# Design review of an antibody Fv against YukD

The target was YukD, a WXG100 protein secretion system (Wss) protein from Pseudobutyrivibrio xylanivorans.

Target sequence: MKDKMIIEFCWGDSRQDIEVPRSLTCDELIYSLNEGIGLGLDVNNPDSFSFSCDIAKGEIRGEKSLEDVGLMDGAVVRLVE

Starting Fv: VH: QVQLQESGPGLVAPSQSLSITCTVSGFSLTGYAVNWVRQPPGKGLEWLGMINPNGKTFYNSALKSRLSISKDNSKSQVFLKMNSLHTDDTARYYCAREDLVYLAYWGQGTTLTVSS VL: DIVLTQSPASLSASVGETVTITCRASGNVGSIFAWYQQKQGKSPQLLVYYASTLEDGVPSRFSGSGSGTQYSLKINSLQPEDFGSYYCQHGYGHPPTFGGGTKLEIK

The predicted pose of the binder on its target:
């Protein structure tokens, strides 16, 4: 059984493949992307951005895990500002 | 394959300046942050600073008046500069690629000795 | 700045023993927490990230745990290759500070 997934993260004209635990929460992913890449997001104003993924079951935010929102290997996650 | 390699002067006199180059391969500096960490002989790891994909820098607050980090994305190089060296700056200096917020890949490090 | 207090600073143990290394943060780091191993003369290597997730290739005898301000690394059934130094680090904001390290020596 695989405890990790590889997703493609896209922002502006840039992209990065990232390996993350399936149990990672959406908020942990958002924090890690914001800090690690330096996106400059205002995490205290969640209406100012969103992350989209065509296969996700609802919004990518909050304490639900990436697996629970339907992300899997090869998912493409885009920053929408 | 991801690789990082530090190169620097080895020996520098006190009050002089340090310049160390981190040359990377296997990834683009437009997609990953690079951190600098040092380790004095027999001592622990000390985070120095970082540069993220968009060029923004953060520094160790105790050292920031003496540090400068920059990069050249087209040459796949990150630069660490430190002014006003003391003998206490004698250490092994590492660059490391940040995967999200964790240092997943490290260079082998380069030793700096600050001595008269 | 968040200060990480790592203990013990040094530890002697025999092959086959189980050891635990602890790290206390001066503020909540939201499980944005990692452990590194450094063997003598080598660069550090990431062992655990997000407090409890093992990096690929790390043996299952290693485990990380904790949340908030308290974190632990446990090594079950020590092997000869496990001796070296261990460092904790948080990734919550800047600066992402390291703990003081634990030197694990063979008894």
């Amino acid at each position: 059984m695989k405890d990790k997934m590889i997703i493609e993260f896209c922002w502006g004209d840039s992209r990065q493949d990232i390996e993350v635990p399936r149990s990672l929460t959406c908020d942990e992913l958002i924090y890690s992307l914001n800090e690690g890449i330096g996106l400059g997001l205002d995490v205290n104003n969640p209406d100012s951005f969103s992350f989209s993924c065509d296969i996700a079951k609802g919004e990518i935010r909050g304490e639900k895990s990436l697996e629970d929102v339907g992300l899997m290997d090869g998912a493409v996650v885009r920053l929408v500002e | 394959q991801v690789q990082l390699q530090e190169s620097g002067p080895g020996l520098v006199a006190p009050s002089q300046s340090l310049s160390i180059t981190c040359t990377v391969s296997g990834f683009s500096l437009t997609g990953y942050a690079v951190n600098w960490v040092r380790q004095p002989p027999g001592k622990g790891l000390e985070w120095l600073g970082m540069i993220n994909p968009n060029g923004k820098t953060f520094y160790n607050s105790a050292l920031k008046s003496r540090l400068s980090i920059s990069k050249d994305n087209s040459k796949s190089q990150v630069f660490l500069k430190m002014n006003s060296l003391h003998t206490d700056d004698t250490a092994r200096y590492y660059c490391a690629r940040e995967d999200l917020v964790y240092l997943a890949y490290w260079g082998q490090g380069t030793t700096l000795t600050v001595s008269s | 700045d968040i200060v990480l207090t790592q203990s013990p600073a040094s530890l002697s143990a025999s092959v086959g023993e189980t050891v635990t290394i602890t790290c206390r943060a001066s503020g909540n780091v939201g499980s944005i927490f990692a452990w590194y191993q450094q063997k003598q003369g080598k660069s550090p290597q990431l062992l655990v990230y997000y407090a409890s997730t093992l990096e690929d290739g790390v043996p299952s005898r290693f485990s990380g745990s904790g949340s908030g301000t308290q974190y632990s690394l446990k090594i079950n059934s020590l092997q000869p290759e496990d001796f070296g130094s261990y460092y904790c680090q948080h990734g919550y904001g800047h600066p992402p500070t390291f703990g003081g390290g634990t030197k694990l020596e063979i008894k």

Every structure and binding outcome described here was predicted by computation, and none was measured.

## CDR-L1 and the target helix

Step 1 made the light-chain substitution I32F (numbering is sequential along each chain), where isoleucine had rested against target Tyr31. Predicted affinity increased greatly, and the variant became the baseline. The phenylalanine kept the Tyr31 contact and also reached target Glu28, about a helical turn away, so its broad ring probably covered this face of the helix better.

Light-chain Ser31 gained a hydrogen bond to target Glu28, the backbone of heavy-chain Thr30 gained one to target Ser14, and heavy-chain Pro53 met target Trp11. Light-chain Thr53 lost contact with target Pro21.

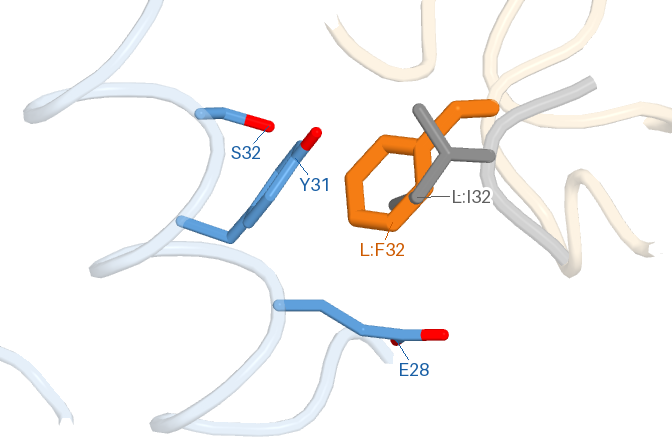
Light-chain I32F, with the old side chain in gray, the new one in orange, and target Glu28, Tyr31 and Ser32 in blue. The close-ups each come from a single predicted structure, whose polar contacts are dashed; the text goes by what most predictions agree on, which may be fewer bonds.

## The heavy-chain loops

Step 2 introduced heavy-chain M50T in CDR-H2, where methionine had only grazed target Gly36. Predicted affinity was essentially unchanged, and the baseline stood. Threonine made no lasting contact with the target, suggesting that the methionine's touch had contributed little.

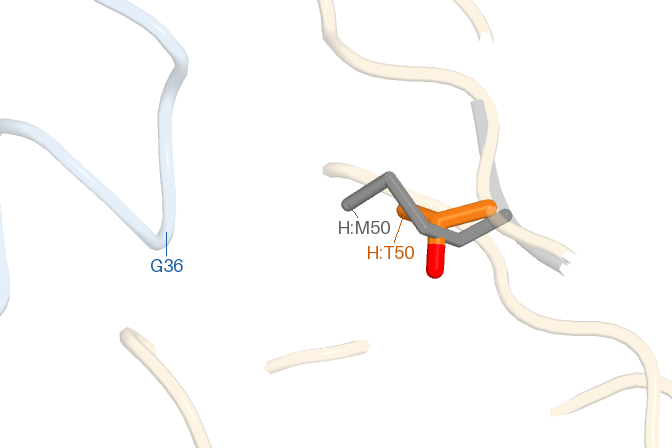
Heavy-chain M50T beside target Gly36.

Step 3 tried heavy-chain G31F in CDR-H1, where the glycine backbone had hydrogen-bonded to target Gln16. The calculation neither favored nor disfavored it, and glycine stayed. Phenylalanine gave up that bond and lay against target Trp11. Light-chain Thr53 regained target Pro21, while heavy-chain Thr30, Asn52 and Pro53 lost their respective contacts with target Ser14, Ile37 and Trp11. The gains and losses may have cancelled.

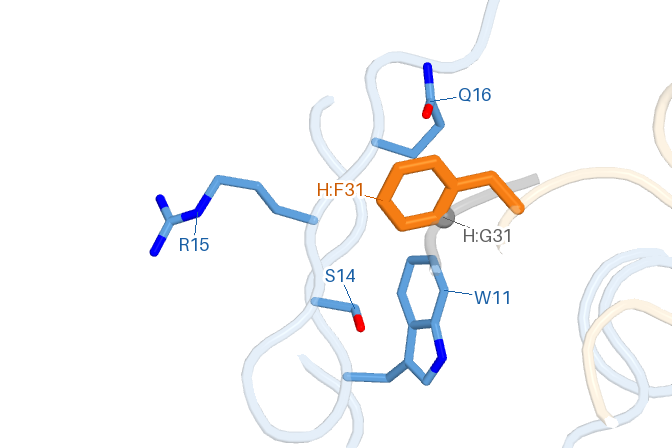
Heavy-chain G31F with target Trp11, Ser14, Arg15 and Gln16.

Step 4 combined heavy-chain P53F in CDR-H2 with heavy-chain L100Q in CDR-H3. The proline had touched target Trp11 and Ile37, and the leucine had nestled against target Ile18, Ser32 and Leu33. The pair was strongly disfavored by the calculation and was dropped. The variant could not be placed reliably on the target, so its contacts were unknown. A polar amide may have suited the largely hydrophobic patch poorly, or a bulky ring in place of proline may have disturbed CDR-H2, but the two effects could not be separated.

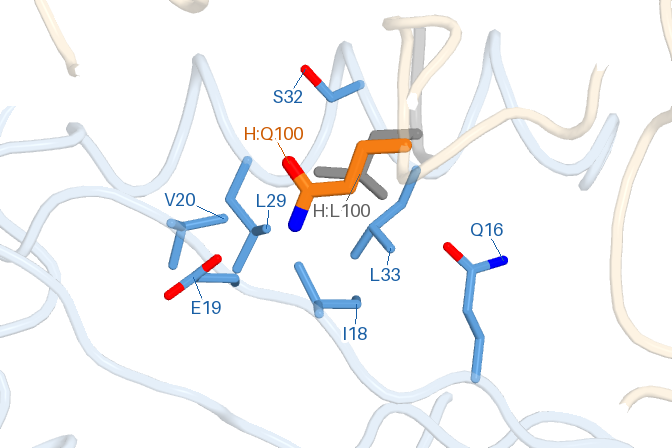
Heavy-chain L100Q, laid onto the earlier design's pose, with nearby target residues including Ile18, Ser32 and Leu33.

Step 5 made heavy-chain P53I, replacing the same proline against target Trp11 and Ile37. Predicted affinity was lower, so proline was retained. Isoleucine touched both residues too, and light-chain Thr53 regained target Pro21, but heavy-chain Thr30 lost its bond to target Ser14 and heavy-chain Asn52 left target Ile37. Proline's rigid ring may have helped to position its neighbors in a way that hydrophobic bulk did not.

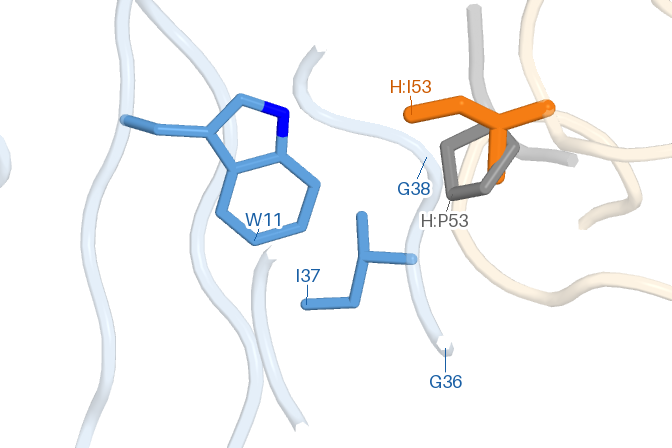
Heavy-chain P53I with target Trp11, Gly36, Ile37 and Gly38.

Step 6 paired heavy-chain N54R in CDR-H2 with light-chain G91S in CDR-L3. The asparagine had hydrogen-bonded to the backbone of target Gly38, and the glycine had just brushed target Tyr31. The pair was predicted to boost binding, and both substitutions entered the baseline.

Arginine lay against target Leu39 and bonded to its backbone, while serine remained at the margin of target Tyr31. Light-chain Tyr49 and Thr53 both gained target Pro21. Heavy-chain Thr30, heavy-chain Pro53 and light-chain Thr53 lost target Ser14, Trp11 and Lys4, respectively. Arginine's long reach to the target loop was a plausible reason for the gain, although neither substitution was tested alone.

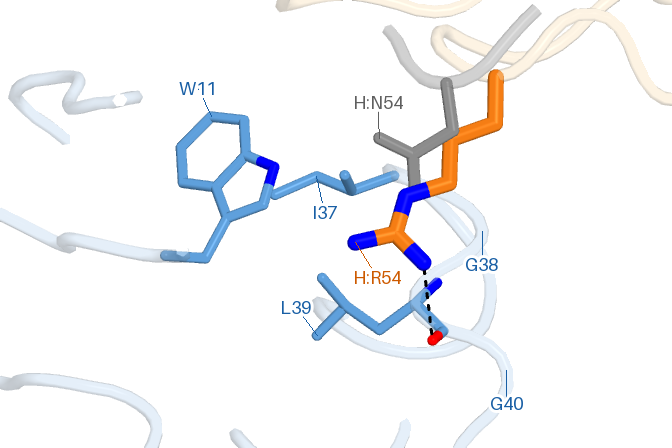
Heavy-chain N54R with target Trp11, Ile37, Gly38, Leu39 and Gly40.

Step 7 introduced heavy-chain E98Q in CDR-H3, where glutamate had made only glancing contact with target Gly36. This was expected to enhance affinity and was carried forward. Glutamine sat at the fringe of target Glu35 and Gly36, light-chain His94 gained a hydrogen bond to that Glu35, and heavy-chain Asn52 lost target Ile37. Removing a negative charge near the target's glutamate probably relieved repulsion while preserving the side chain's shape.

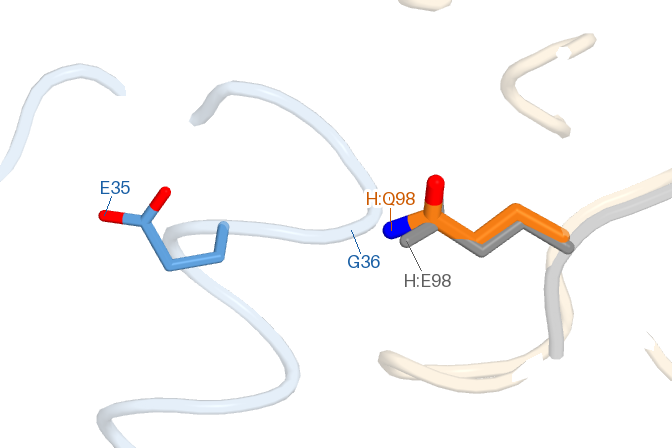
Heavy-chain E98Q near target Glu35 and Gly36.

Step 8 tried heavy-chain V101N in CDR-H3, where valine had leaned on target Ser32 in the baseline. Predicted affinity decreased, and valine stayed. Asparagine kept the contact and added a hydrogen bond to that serine. Heavy-chain Asn52 recovered target Ile37, but packing was lost between heavy-chain Arg54 and target Gly38 and between light-chain Tyr49 and target Pro21. The new bond may not have repaid the cost of stripping water from an amide.

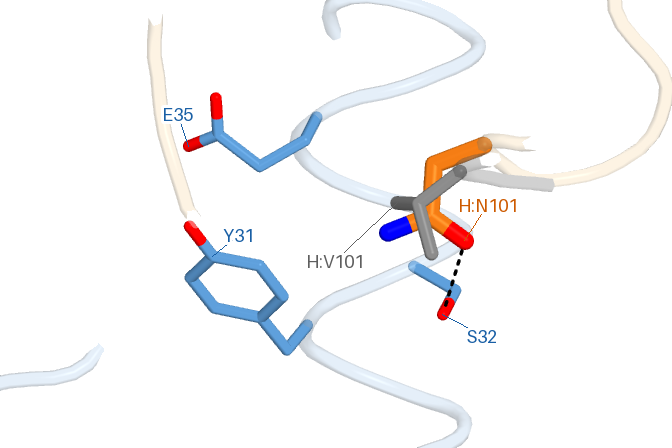
Heavy-chain V101N with target Tyr31, Ser32 and Glu35.

## CDR-L2 and CDR-H1

Step 9 made light-chain Y50M in CDR-L2. Tyrosine had covered target Pro21 and Leu24 and hydrogen-bonded to target Ser32. The substitution was predicted to diminish binding sharply and was discarded. Methionine touched target Leu24 and Glu28, giving up both Pro21 and the Ser32 bond. A flexible side chain apparently could not stand in for a flat ring with a polar tip.

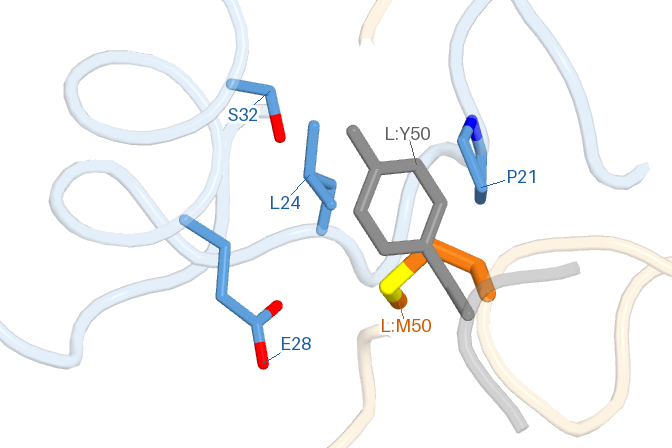
Light-chain Y50M with target Pro21, Leu24, Glu28 and Ser32.

Step 10 tested heavy-chain G31I, at the glycine whose backbone bonded to target Gln16. Predicted affinity stayed about level, and the baseline was kept. Isoleucine preserved the bond and added packing against target Trp11, Ser14 and Gln16. Heavy-chain Asn52 regained target Ile37, and light-chain Tyr49 traded target Pro21 for a hydrogen bond to target Glu19. The contacts did not explain why the extra packing brought no benefit.

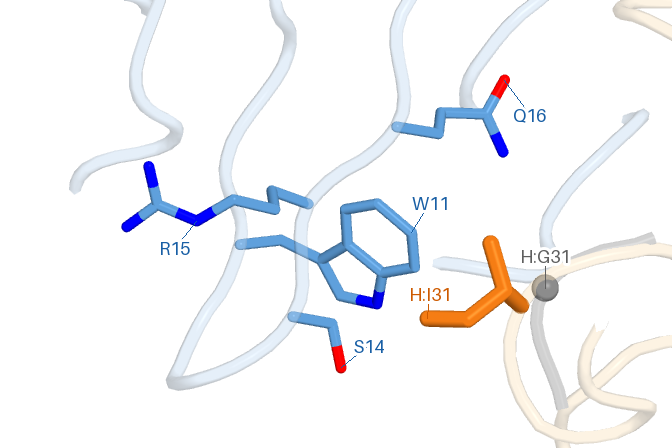
Heavy-chain G31I with target Trp11, Ser14, Arg15 and Gln16.

Step 11 introduced light-chain L54K in CDR-L2, where the leucine backbone had hydrogen-bonded to target Lys4. The calculation showed no clear preference, and leucine remained. Lysine made the same bond, probably because a main-chain interaction depends little on the side chain attached.

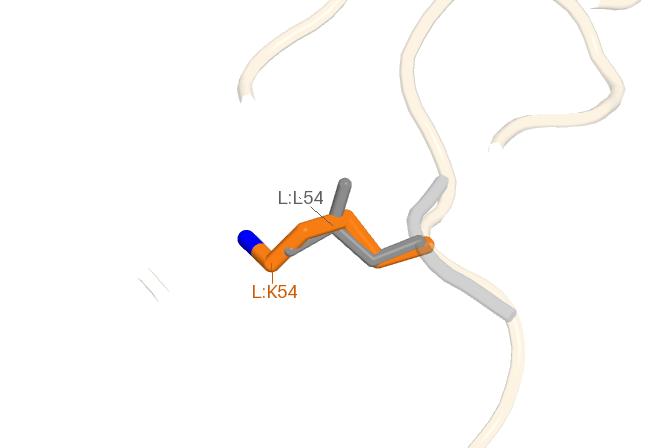
Light-chain L54K, with no target residue close enough to be drawn.

## The face formed by CDR-L1 and CDR-L2

Step 12 made light-chain F32Q, replacing the ring that spanned target Glu28 and Tyr31. Predicted affinity was much lower, and phenylalanine stayed. Glutamine held only Tyr31. Light-chain Ser31 lost its bond to target Glu28, and heavy-chain Arg54 lost both its bond and its packing with target Gly38. A flexible polar side chain likely covered the helix poorly and may have loosened the fit farther away.

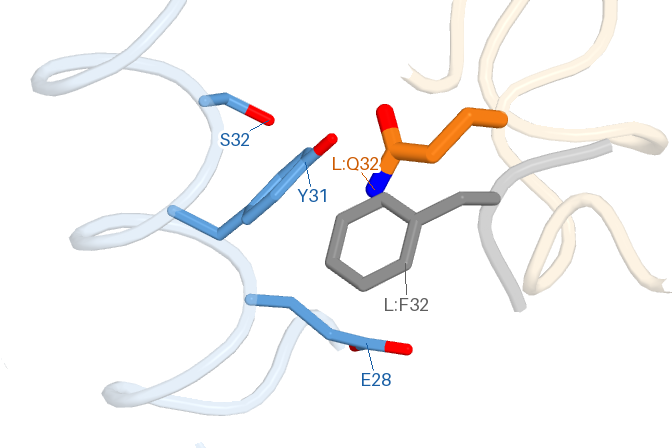
Light-chain F32Q with target Glu28, Tyr31 and Ser32.

Step 13 tried light-chain F32I, restoring the starting residue where phenylalanine touched target Glu28 and Tyr31. The reversal was expected to reduce affinity and was not adopted. Isoleucine kept Tyr31 and lost Glu28, with no contacts changing elsewhere. This supported the inference from step 1 that the ring's reach across both residues mattered.

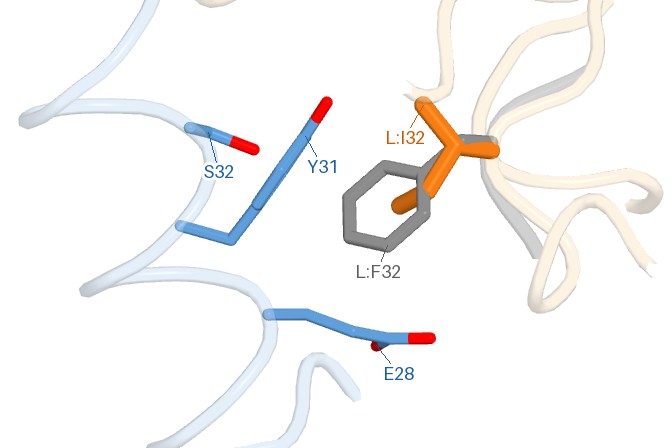
Light-chain F32I with target Glu28, Tyr31 and Ser32.

Step 14 combined light-chain F32L and Y50F. Phenylalanine had spanned target Glu28 and Tyr31, while tyrosine had covered target Pro21 and Leu24 and bonded to target Ser32. The pair was disfavored by the calculation, leaving the baseline unchanged.

Leucine reached only target Tyr31, and the new phenylalanine touched target Pro21, Leu24 and Ser32 without a hydrogen bond. Light-chain Tyr92 lost target Tyr31, and light-chain Tyr49 exchanged target Pro21 for a bond to target Glu19. The smaller side chain at position 32, the missing hydroxyl at position 50, or both could have been responsible.

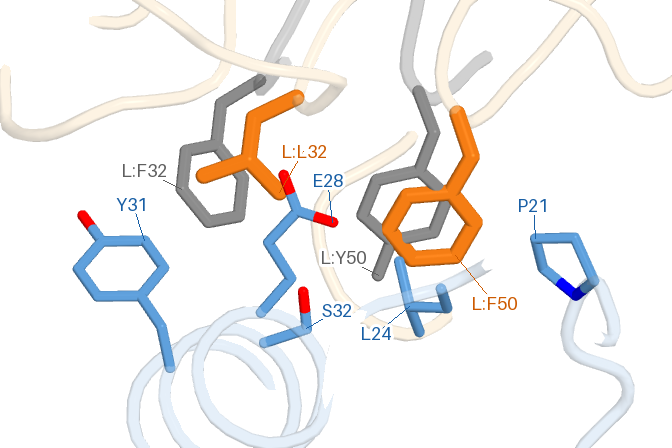
Light-chain F32L and Y50F with target Pro21, Leu24, Glu28, Tyr31 and Ser32.

Step 15 introduced light-chain E55D in CDR-L2, where glutamate had scarcely reached target Lys4. Predicted affinity hardly moved, and glutamate was kept. Aspartate lay near the similarly charged target Glu19, but any repulsion seemed too weak to matter.

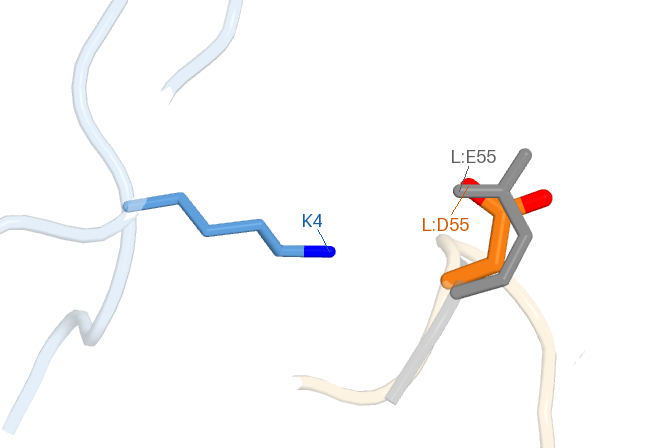
Light-chain E55D near target Lys4.

Step 16 made light-chain Y50I, replacing the tyrosine that lay over target Pro21 and Leu24 and bonded to target Ser32. Predicted affinity decreased steeply, and tyrosine was retained. Isoleucine kept the hydrophobic contacts but could not form the bond. Light-chain His94 lost its bond to target Glu35 and heavy-chain Arg54 its packing with target Gly38, while heavy-chain Asn52 regained target Ile37. Every replacement of this tyrosine lost the Ser32 bond, yet the phenylalanine variant suffered least despite its second substitution, suggesting that the aromatic ring itself mattered.

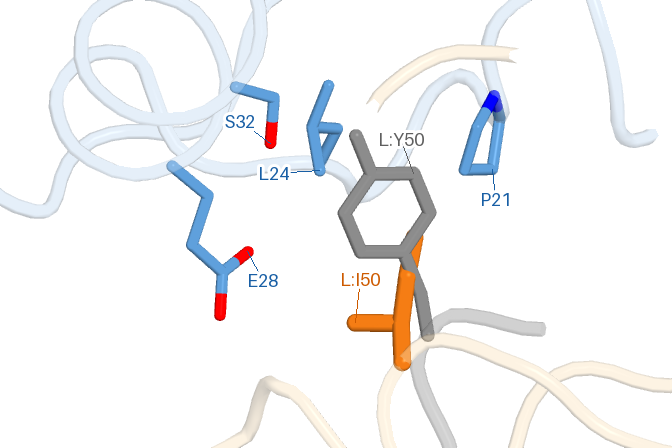
Light-chain Y50I with target Pro21, Leu24, Glu28 and Ser32.

## The whole interface

The best design was the baseline established in step 7, carrying light-chain I32F and G91S and heavy-chain N54R and E98Q. Its predicted affinity was far higher than that of the starting Fv, and its interface was modelled with confidence.

Final Fv: VH: QVQLQESGPGLVAPSQSLSITCTVSGFSLTGYAVNWVRQPPGKGLEWLGMINPRGKTFYNSALKSRLSISKDNSKSQVFLKMNSLHTDDTARYYCARQDLVYLAYWGQGTTLTVSS VL: DIVLTQSPASLSASVGETVTITCRASGNVGSFFAWYQQKQGKSPQLLVYYASTLEDGVPSRFSGSGSGTQYSLKINSLQPEDFGSYYCQHSYGHPPTFGGGTKLEIK

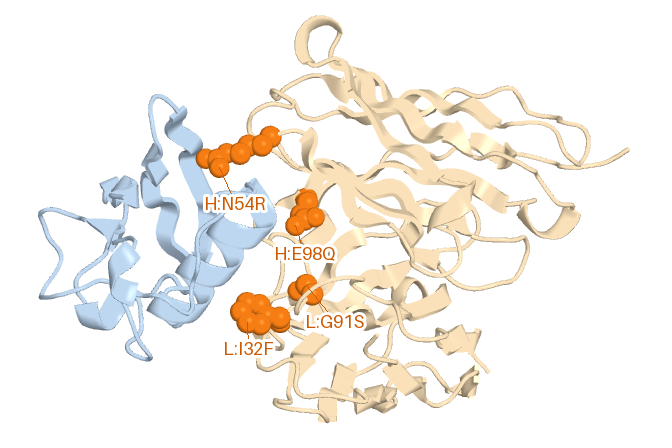
The final complex, with the target in pale blue, the binder in pale orange and side chains that differ from the start as orange spheres.

The predictions most clearly favored two light-chain aromatics: Phe32 across target Glu28 and Tyr31, and Tyr50 over target Pro21 and Leu24 with a hydrogen bond to target Ser32. On the heavy chain, they favored rigid Pro53 against target Ile37, nonpolar Val101 against target Ser32, and neutral Gln98 near target Glu35. Support for long, hydrogen-bonding heavy-chain Arg54 at target Gly38 and Leu39, hydrophobic heavy-chain Leu100 at target Ser32 and Leu33, and light-chain Ser91 came only from paired substitutions.

Around these positions, the favored model had light-chain Ser31 and His94 bonded to target Glu28 and Glu35, and light-chain Asp56 in a salt bridge with target Lys4, although none of the three was varied. Heavy-chain positions 31 and 50 and light-chain positions 54 and 55 tolerated the substitutions tried without predicted gain. The calculations argued against non-aromatic residues at light-chain 32 or 50 and, on the heavy chain, against isoleucine at 53, a negative charge at 98, and a polar amide at 101, even one that added a hydrogen bond.